A methionine on a loop of the probable Fe(2+)-trafficking protein sits between the two variable domains of an antibody Fv, touched by both. That protein is our target, and the Fv is our binder.

Target sequence: MSRTVNCRKFKQELEGLDFPPMPGAKGQDIFENVSKKAWQEWLSHQTMLINEKHLNMMDLTDRTYLNQQMDKFLSGEEYDQAEGYVAPEK

Starting design: VH: QVQLVQSGAEVKKPGASVKVSCKAFGYNFIADNIHWVRQAPGQGLEWVGWIFPRKGQTKYAQKFQGRVTMTRDTSISTAYMELSRLRSDDTAVYYCARTPNFYDPNFDVVWGQGTMVTVSS VL: DIQMTQSPSSVSASVGDRVTIACRASQDIDGYLNWYQQRPGKAPQLLIYAANYLASGVPSRFSGSGSGTDFTLTINSLQPEDFATYYCQQIHSEPVTFGGGTKLEIK

This is the structural model for those sequences.
């Protein structure tokens, strides 16, 4: 499957996801407008936030926080760093 | 392979307490929630609460607030549910269930085998 | 609290039939809905998560759909092993709540 999307984060045509990654309108928006690459980078960042901040997606406050960070990350806005995070070096 | 093994059946009198254990295998015990769900004979599923073993954080259904305590022992990967001041309408099968911390393509909820708690005079 | 209303409460069907089970939430749950199958004397098993994704190992004759407050589980071409009770569950907000269940019986 080689469908492409005009990725909102990277602002270029890149390979899209195979299916919406979450329920509802938000999942459909990501499916149509976010590349597989951008989504995979978000998943890595989300895992870091969950582990560093001991977040629980069953907790509504924690879920709201993660969704807000996801929106910022995928749009290119400033997003929170995990405690102890060191910016990637090339 | 993820597995939850619960303690055996219990018979209790009204006013007593019961503590059910749920031992986890095959995954990182502290990373995922353990939910407790009960089912009275012939009835549907009723959520009792959850515990997040990493923090020991709990949430209980209002109906059980003040009567239920959920704990864990991370050294033996075991969650516990204690229900006090038992009544006959607490007679049910009590399940523990592991729910992953987020949705992904491998999402699955694994249930223990259930523990029958019978409350009778 | 979010109430989950399942319908019908029971249904009789034959092997090969198509069956549809409805689940309605009392408020928007943003697709945070799971479906479980429970055979007599057994613990429930996850069928569908996030409204429409099949859990690992679940046959493709099962499908989920819906969003917002109205959700549907569909079973195409019923098999003998599909005769069980089915529950929807919302995990959007505490308390976590289940539908009342739908018993699927052989006609």
């Amino acid at each position: 499957m080689s469908r492409t999307v005009n990725c909102r984060k990277f602002k270029q045509e890149l390979e899209g996801l195979d299916f919406p990654p979450m329920p509802g309108a938000k999942g459909q928006d990501i499916f149509e407008n976010v590349s597989k690459k951008a989504w995979q980078e978000w998943l890595s960042h989300q895992t870091m936030l969950i582990n560093e901040k001991h977040l629980n997606m069953m907790d509504l406050t924690d879920r709201t926080y993660l969704n807000q960070q996801m929106d910022k990350f995928l749009s290119g806005e400033e997003y929170d760093q995990a405690e102890g995070y060191v910016a990637p070096e090339k | 392979q993820v597995q939850l093994v619960q303690s055996g059946a219990e018979v209790k009198k009204p006013g007593a307490s019961v503590k059910v254990s749920c031992k986890a295998f095959g995954y990182n015990f502290i990373a995922d929630n353990i939910h407790w769900v009960r089912q009275a004979p012939g009835q549907g599923l009723e959520w009792v609460g959850w515990i997040f073993p990493r923090k020991g954080q709990t949430k209980y259904a209002q109906k059980f607030q003040g009567r239920v305590t959920m704990t864990r022992d991370t050294s033996i990967s075991t969650a516990y549910m204690e229900l006090s001041r038992l009544r006959s309408d607490d007679t049910a099968v009590y399940y523990c269930a592991r729910t992953p911390n987020f949705y992904d393509p491998n999402f699955d909820v694994v249930w223990g085998q259930g523990t029958m708690v019978t409350v009778s005079s | 609290d979010i109430q989950m209303t399942q319908s019908p409460s029971s249904v009789s069907a034959s092997v090969g039939d198509r069956v549809t089970i409805a689940c309605r939430a009392s408020q928007d749950i943003d697709g945070y809905l799971n479906w479980y199958q429970q055979r007599p004397g057994k613990a429930p098993q996850l069928l569908i998560y996030a409204a429409n994704y099949l859990a690992s190992g679940v046959p493709s004759r099962f499908s989920g759909s819906g969003s917002g407050t109205d959700f549907t589980l569909t079973i195409n071409s019923l098999q003998p092993e599909d005769f069980a009770t089915y529950y929807c569950q919302q995990i959007h907000s505490e308390p976590v709540t289940f539908g009342g269940g739908t018993k699927l019986e052989i006609k």

Every structure and binding change here is computed, not observed in an experiment. Numbering is sequential along each chain. Binder residues are marked heavy-chain or light-chain, and all others belong to the target. Each mutant is compared with the working design, the best so far.

Does light-chain V96Y tend to improve or spoil binding?

Prediction: It seems to do neither, so valine stays. This CDR-L3 valine only grazes M58, the loop methionine, while tyrosine rests against it and hydrogen-bonds to its backbone. However, light-chain E94 comes near the similarly negative D59, which may offset the gain.

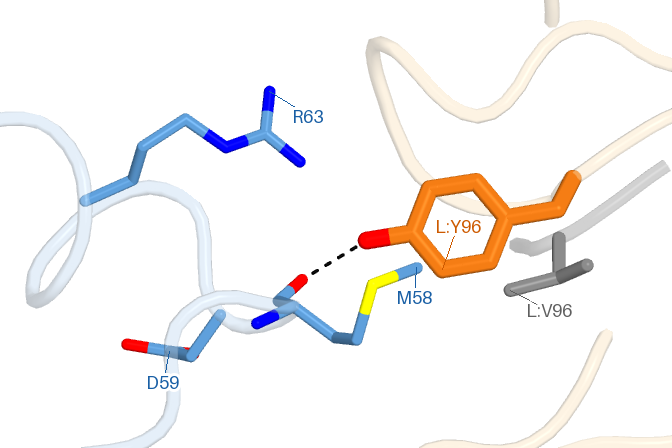
Light-chain V96Y beside M58, D59 and R63, with the old side chain gray, the new one orange and target residues blue. Only one of the repeated predictions is pictured each time, with dashes for its possible hydrogen bonds; a bond that most other predictions lack is treated as absent in the text.

Is binding better after heavy-chain R54I and light-chain Y53E, or not?

Prediction: No, it's worse. The CDR-H2 arginine lies against H54, and the CDR-L2 tyrosine meets F19 and hydrogen-bonds to the P20 backbone. The mutant cannot be placed reliably, though glutamate is plausibly a poor partner for the nonpolar F19.

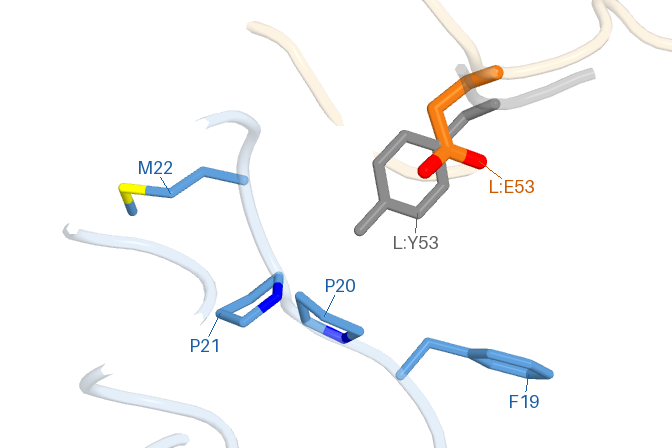
Light-chain Y53E beside F19, P20, P21 and M22.

Do heavy-chain N33T and K55Y, with light-chain Y32V, damage the interface?

Prediction: Yes, binding likely suffers. In the working design, the CDR-H1 asparagine hydrogen-bonds to N56, the CDR-H2 lysine hydrogen-bonds to the H54 backbone, and the CDR-L1 tyrosine touches P23 and R63. The new pose is uncertain, and no single replacement can be blamed.

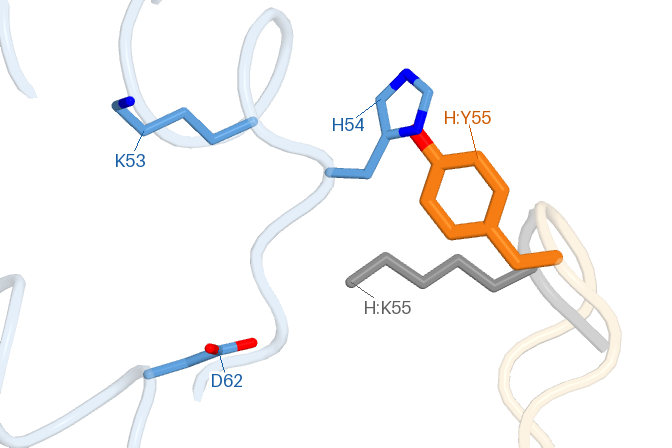
Heavy-chain K55Y, laid onto the earlier pose, near K53, H54 and D62.

Do heavy-chain N33P and F102P, with light-chain Y53R, hurt or help binding?

Prediction: Neither, so none is kept. The CDR-H1 proline trades the N56 hydrogen bond for contact with M58. The CDR-H3 proline loses phenylalanine's contact with I50, and its neighbors swap hydrogen bonds to the target backbone for packing on M57 and M22, perhaps compensating. Arginine preserves tyrosine's contacts with F19 and P20.

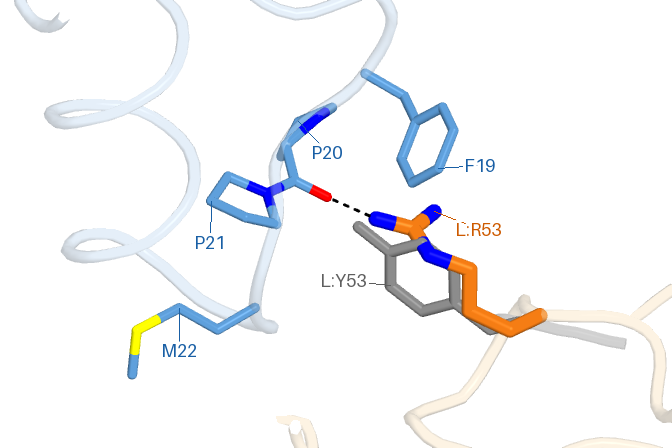
Light-chain Y53R beside F19, P20, P21 and M22.

True or false: heavy-chain F102I would boost affinity?

Prediction: True, affinity goes up, and this becomes the working design. Isoleucine leans on the helix residue I50, as phenylalanine does, while heavy-chain N33 and N101 gain packing against M58 and M57, respectively. The smaller hydrophobic side chain may let the loops settle closer.

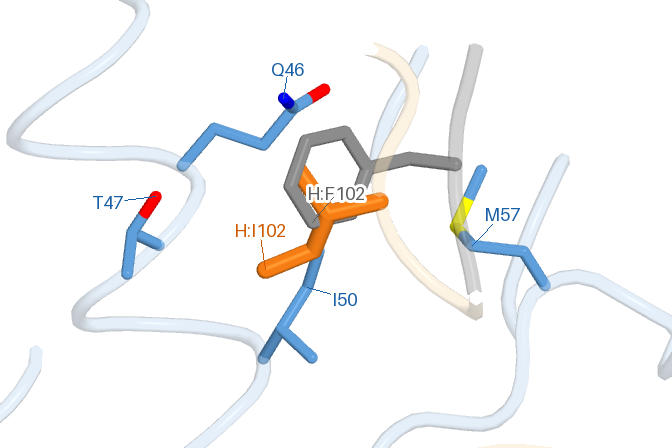
Heavy-chain F102I among Q46, T47, I50 and M57.

Will light-chain Y53T let the binder engage the target more strongly?

Prediction: No, about as strongly, and tyrosine stays. The shorter threonine only brushes F19 and P20 and loses the backbone hydrogen bond, which suggests those contacts contribute little.

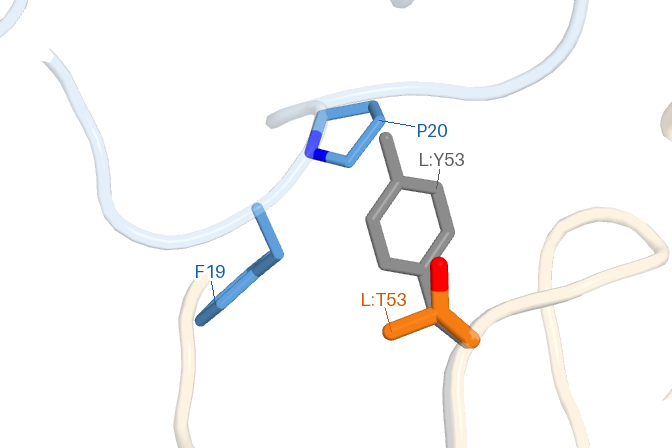
Light-chain Y53T near F19 and P20, with the old binder laid onto the new pose.

Do heavy-chain N33G and light-chain Y32M tend to improve or spoil binding?

Prediction: They tend to spoil it. Glycine removes the side chain that meets N56 and M58, while the tyrosine being replaced now only skims R63. The asparagine's loss could be the cause, but there is no trustworthy pose and the replacements come together.

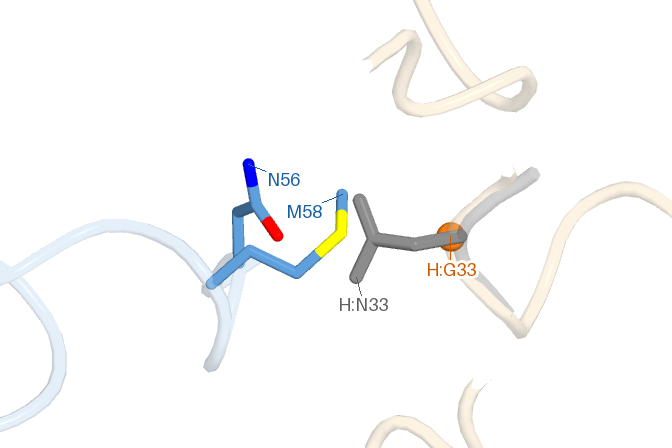
Heavy-chain N33G beside N56 and M58.

Is binding better after heavy-chain F52T and light-chain H92D, or not?

Prediction: No, it's far worse. The CDR-H2 phenylalanine covers L55 and N56, and the CDR-L3 histidine hydrogen-bonds to R63 through its own backbone. The new contacts are unresolved, but losing the phenyl ring and adding a negative charge could each play a part.

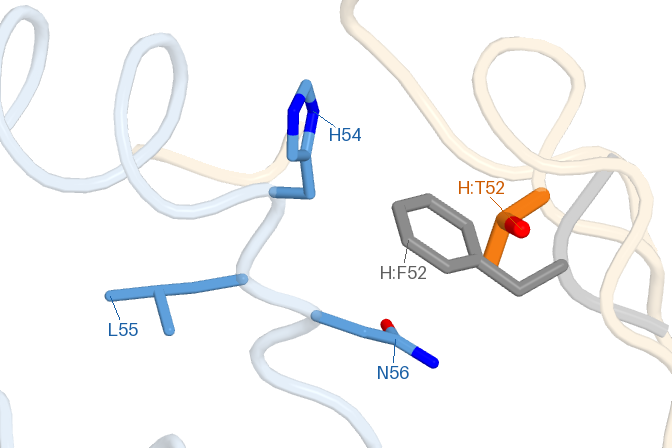
Heavy-chain F52T beside H54, L55 and N56.

Does heavy-chain I102Y damage the interface?

Prediction: Yes, binding likely suffers. Isoleucine's packing against I50 gives way to glancing contacts with Q46, T47, I50 and M57. The larger, more polar ring seems to fit this spot poorly.

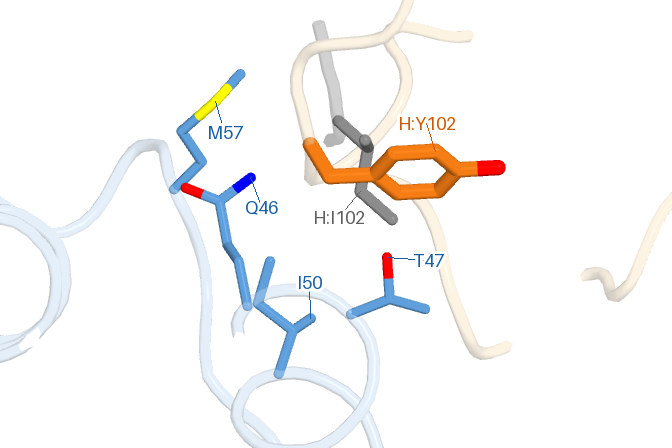
Heavy-chain I102Y among Q46, T47, I50 and M57.

Does heavy-chain F52H hurt or help binding?

Prediction: It hurts. Histidine still reaches N56 but loses L55, and the hydrogen bonds from heavy-chain K55 to H54 and heavy-chain Q57 to D59 disappear. A larger, nonpolar ring apparently helps seat CDR-H2.

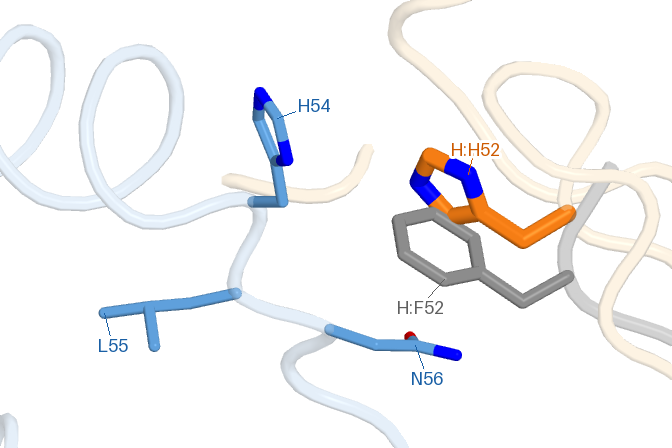
Heavy-chain F52H beside H54, L55 and N56.

True or false: heavy-chain I102Y, D108E and V109D together would boost affinity?

Prediction: True, affinity goes up, and all three join the working design. Tyrosine lies against P23 instead of I50, while heavy-chain Y103 gains packing with M57 and R63 and a hydrogen bond from its backbone to Q46. Heavy-chain positions 108 and 109 make no lasting target contact before or after. Since I102Y alone is worse, they probably act by reshaping CDR-H3.

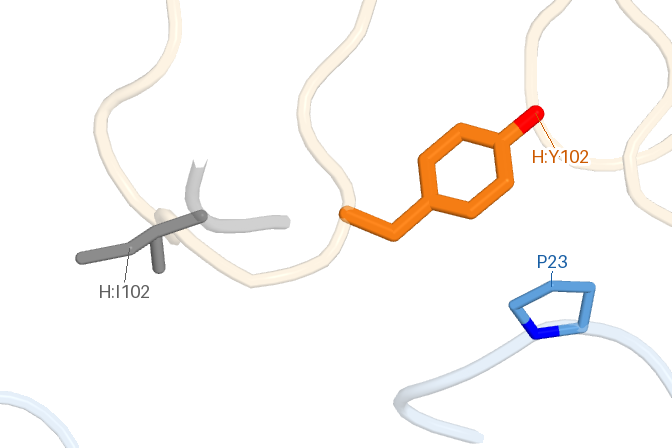
Heavy-chain I102Y near P23, with the old binder laid onto the new pose.

Will light-chain H92Y let the binder engage the target more strongly?

Prediction: Yes, more strongly, and it is carried forward. Both residues hydrogen-bond to R63 through their backbone, and heavy-chain N33 loses its bond to N56. The contacts don't explain this gain.

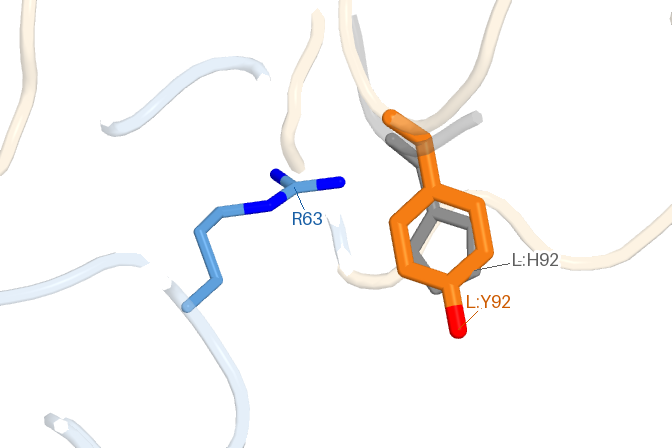
Light-chain H92Y beside R63.

Do heavy-chain F52R and light-chain Y92Q tend to improve or spoil binding?

Prediction: They tend to spoil it badly. No dependable pose emerges, so the fate of the light-chain backbone bond to R63 is unknown. Putting a flexible, charged arginine where phenylalanine covers L55 and N56 is a likely cost, though glutamine may contribute too.

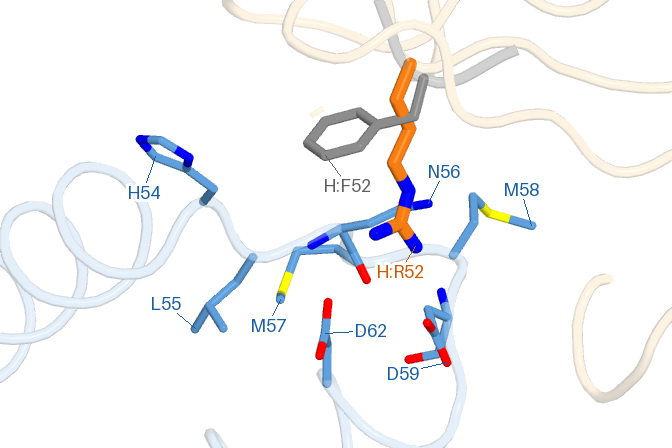
Heavy-chain F52R, laid onto the earlier pose, near H54 through D59 and D62.

Is binding better after heavy-chain Y102I and light-chain P95S, or not?

Prediction: Better, yes, and both are kept. Isoleucine takes over tyrosine's contact with P23. Neither proline nor serine steadily touches the target, but neighboring light-chain E94 now presses against D59 despite their like charges, and heavy-chain N33 regains its bond to N56. Serine may loosen CDR-L3, though either replacement could be responsible.

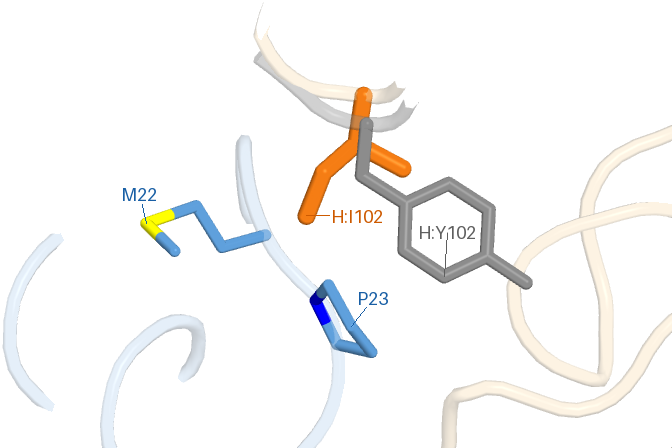
Heavy-chain Y102I beside M22 and P23.

Do heavy-chain W50S and light-chain S93Q damage the interface?

Prediction: Yes, binding likely suffers. The broad CDR-H2 tryptophan covers N56 and M58, whereas serine hardly reaches M58. The salt bridge from heavy-chain K55 to D62 and the hydrogen bond from heavy-chain Q57 to D59 also go. Light-chain position 93 only grazes M58 and R63 either way, so the missing tryptophan is the likelier cause.

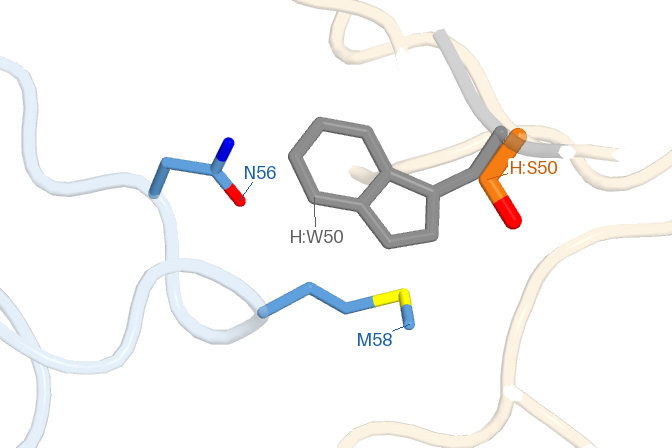
Heavy-chain W50S beside N56 and M58.

The best design overall carries heavy-chain F102I, D108E and V109D with light-chain H92Y and P95S. It is predicted to bind far better than the start, and its interface is modelled with confidence.

Final design: VH: QVQLVQSGAEVKKPGASVKVSCKAFGYNFIADNIHWVRQAPGQGLEWVGWIFPRKGQTKYAQKFQGRVTMTRDTSISTAYMELSRLRSDDTAVYYCARTPNIYDPNFEDVWGQGTMVTVSS VL: DIQMTQSPSSVSASVGDRVTIACRASQDIDGYLNWYQQRPGKAPQLLIYAANYLASGVPSRFSGSGSGTDFTLTINSLQPEDFATYYCQQIYSESVTFGGGTKLEIK

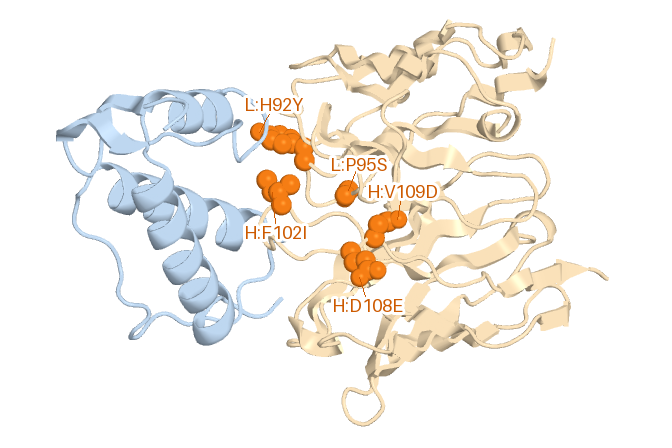
The final complex, with the target pale blue, the binder pale orange and side chains that differ from the start as orange spheres.

So what does this target want? The predictions favor aromatic cover for the loop from L55 to M58, supplied by heavy-chain H35, W50 and F52. Around that core they favor polar partners: heavy-chain N33 for N56, heavy-chain K55 for H54 and D62, and heavy-chain Q57 for N56 and D59.

In CDR-H3, the favored combination is a compact hydrophobic isoleucine at heavy-chain 102 with the acidic pair E108 and D109, in a loop that sets heavy-chain Y103 against Q46, M57, R63 and L66. On the light chain, tyrosine is preferred to histidine at 92, Y32 and A50 meet the target's P23, and position 53 tolerates threonine or, alongside other replacements, arginine.

The predictions argue against a smaller or more polar residue at heavy-chain 52, and against tyrosine at heavy-chain 102 without the acidic pair. Shrinking heavy-chain W50 or disturbing several of the surrounding contacts at once also looks risky, though that evidence comes only from combined replacements.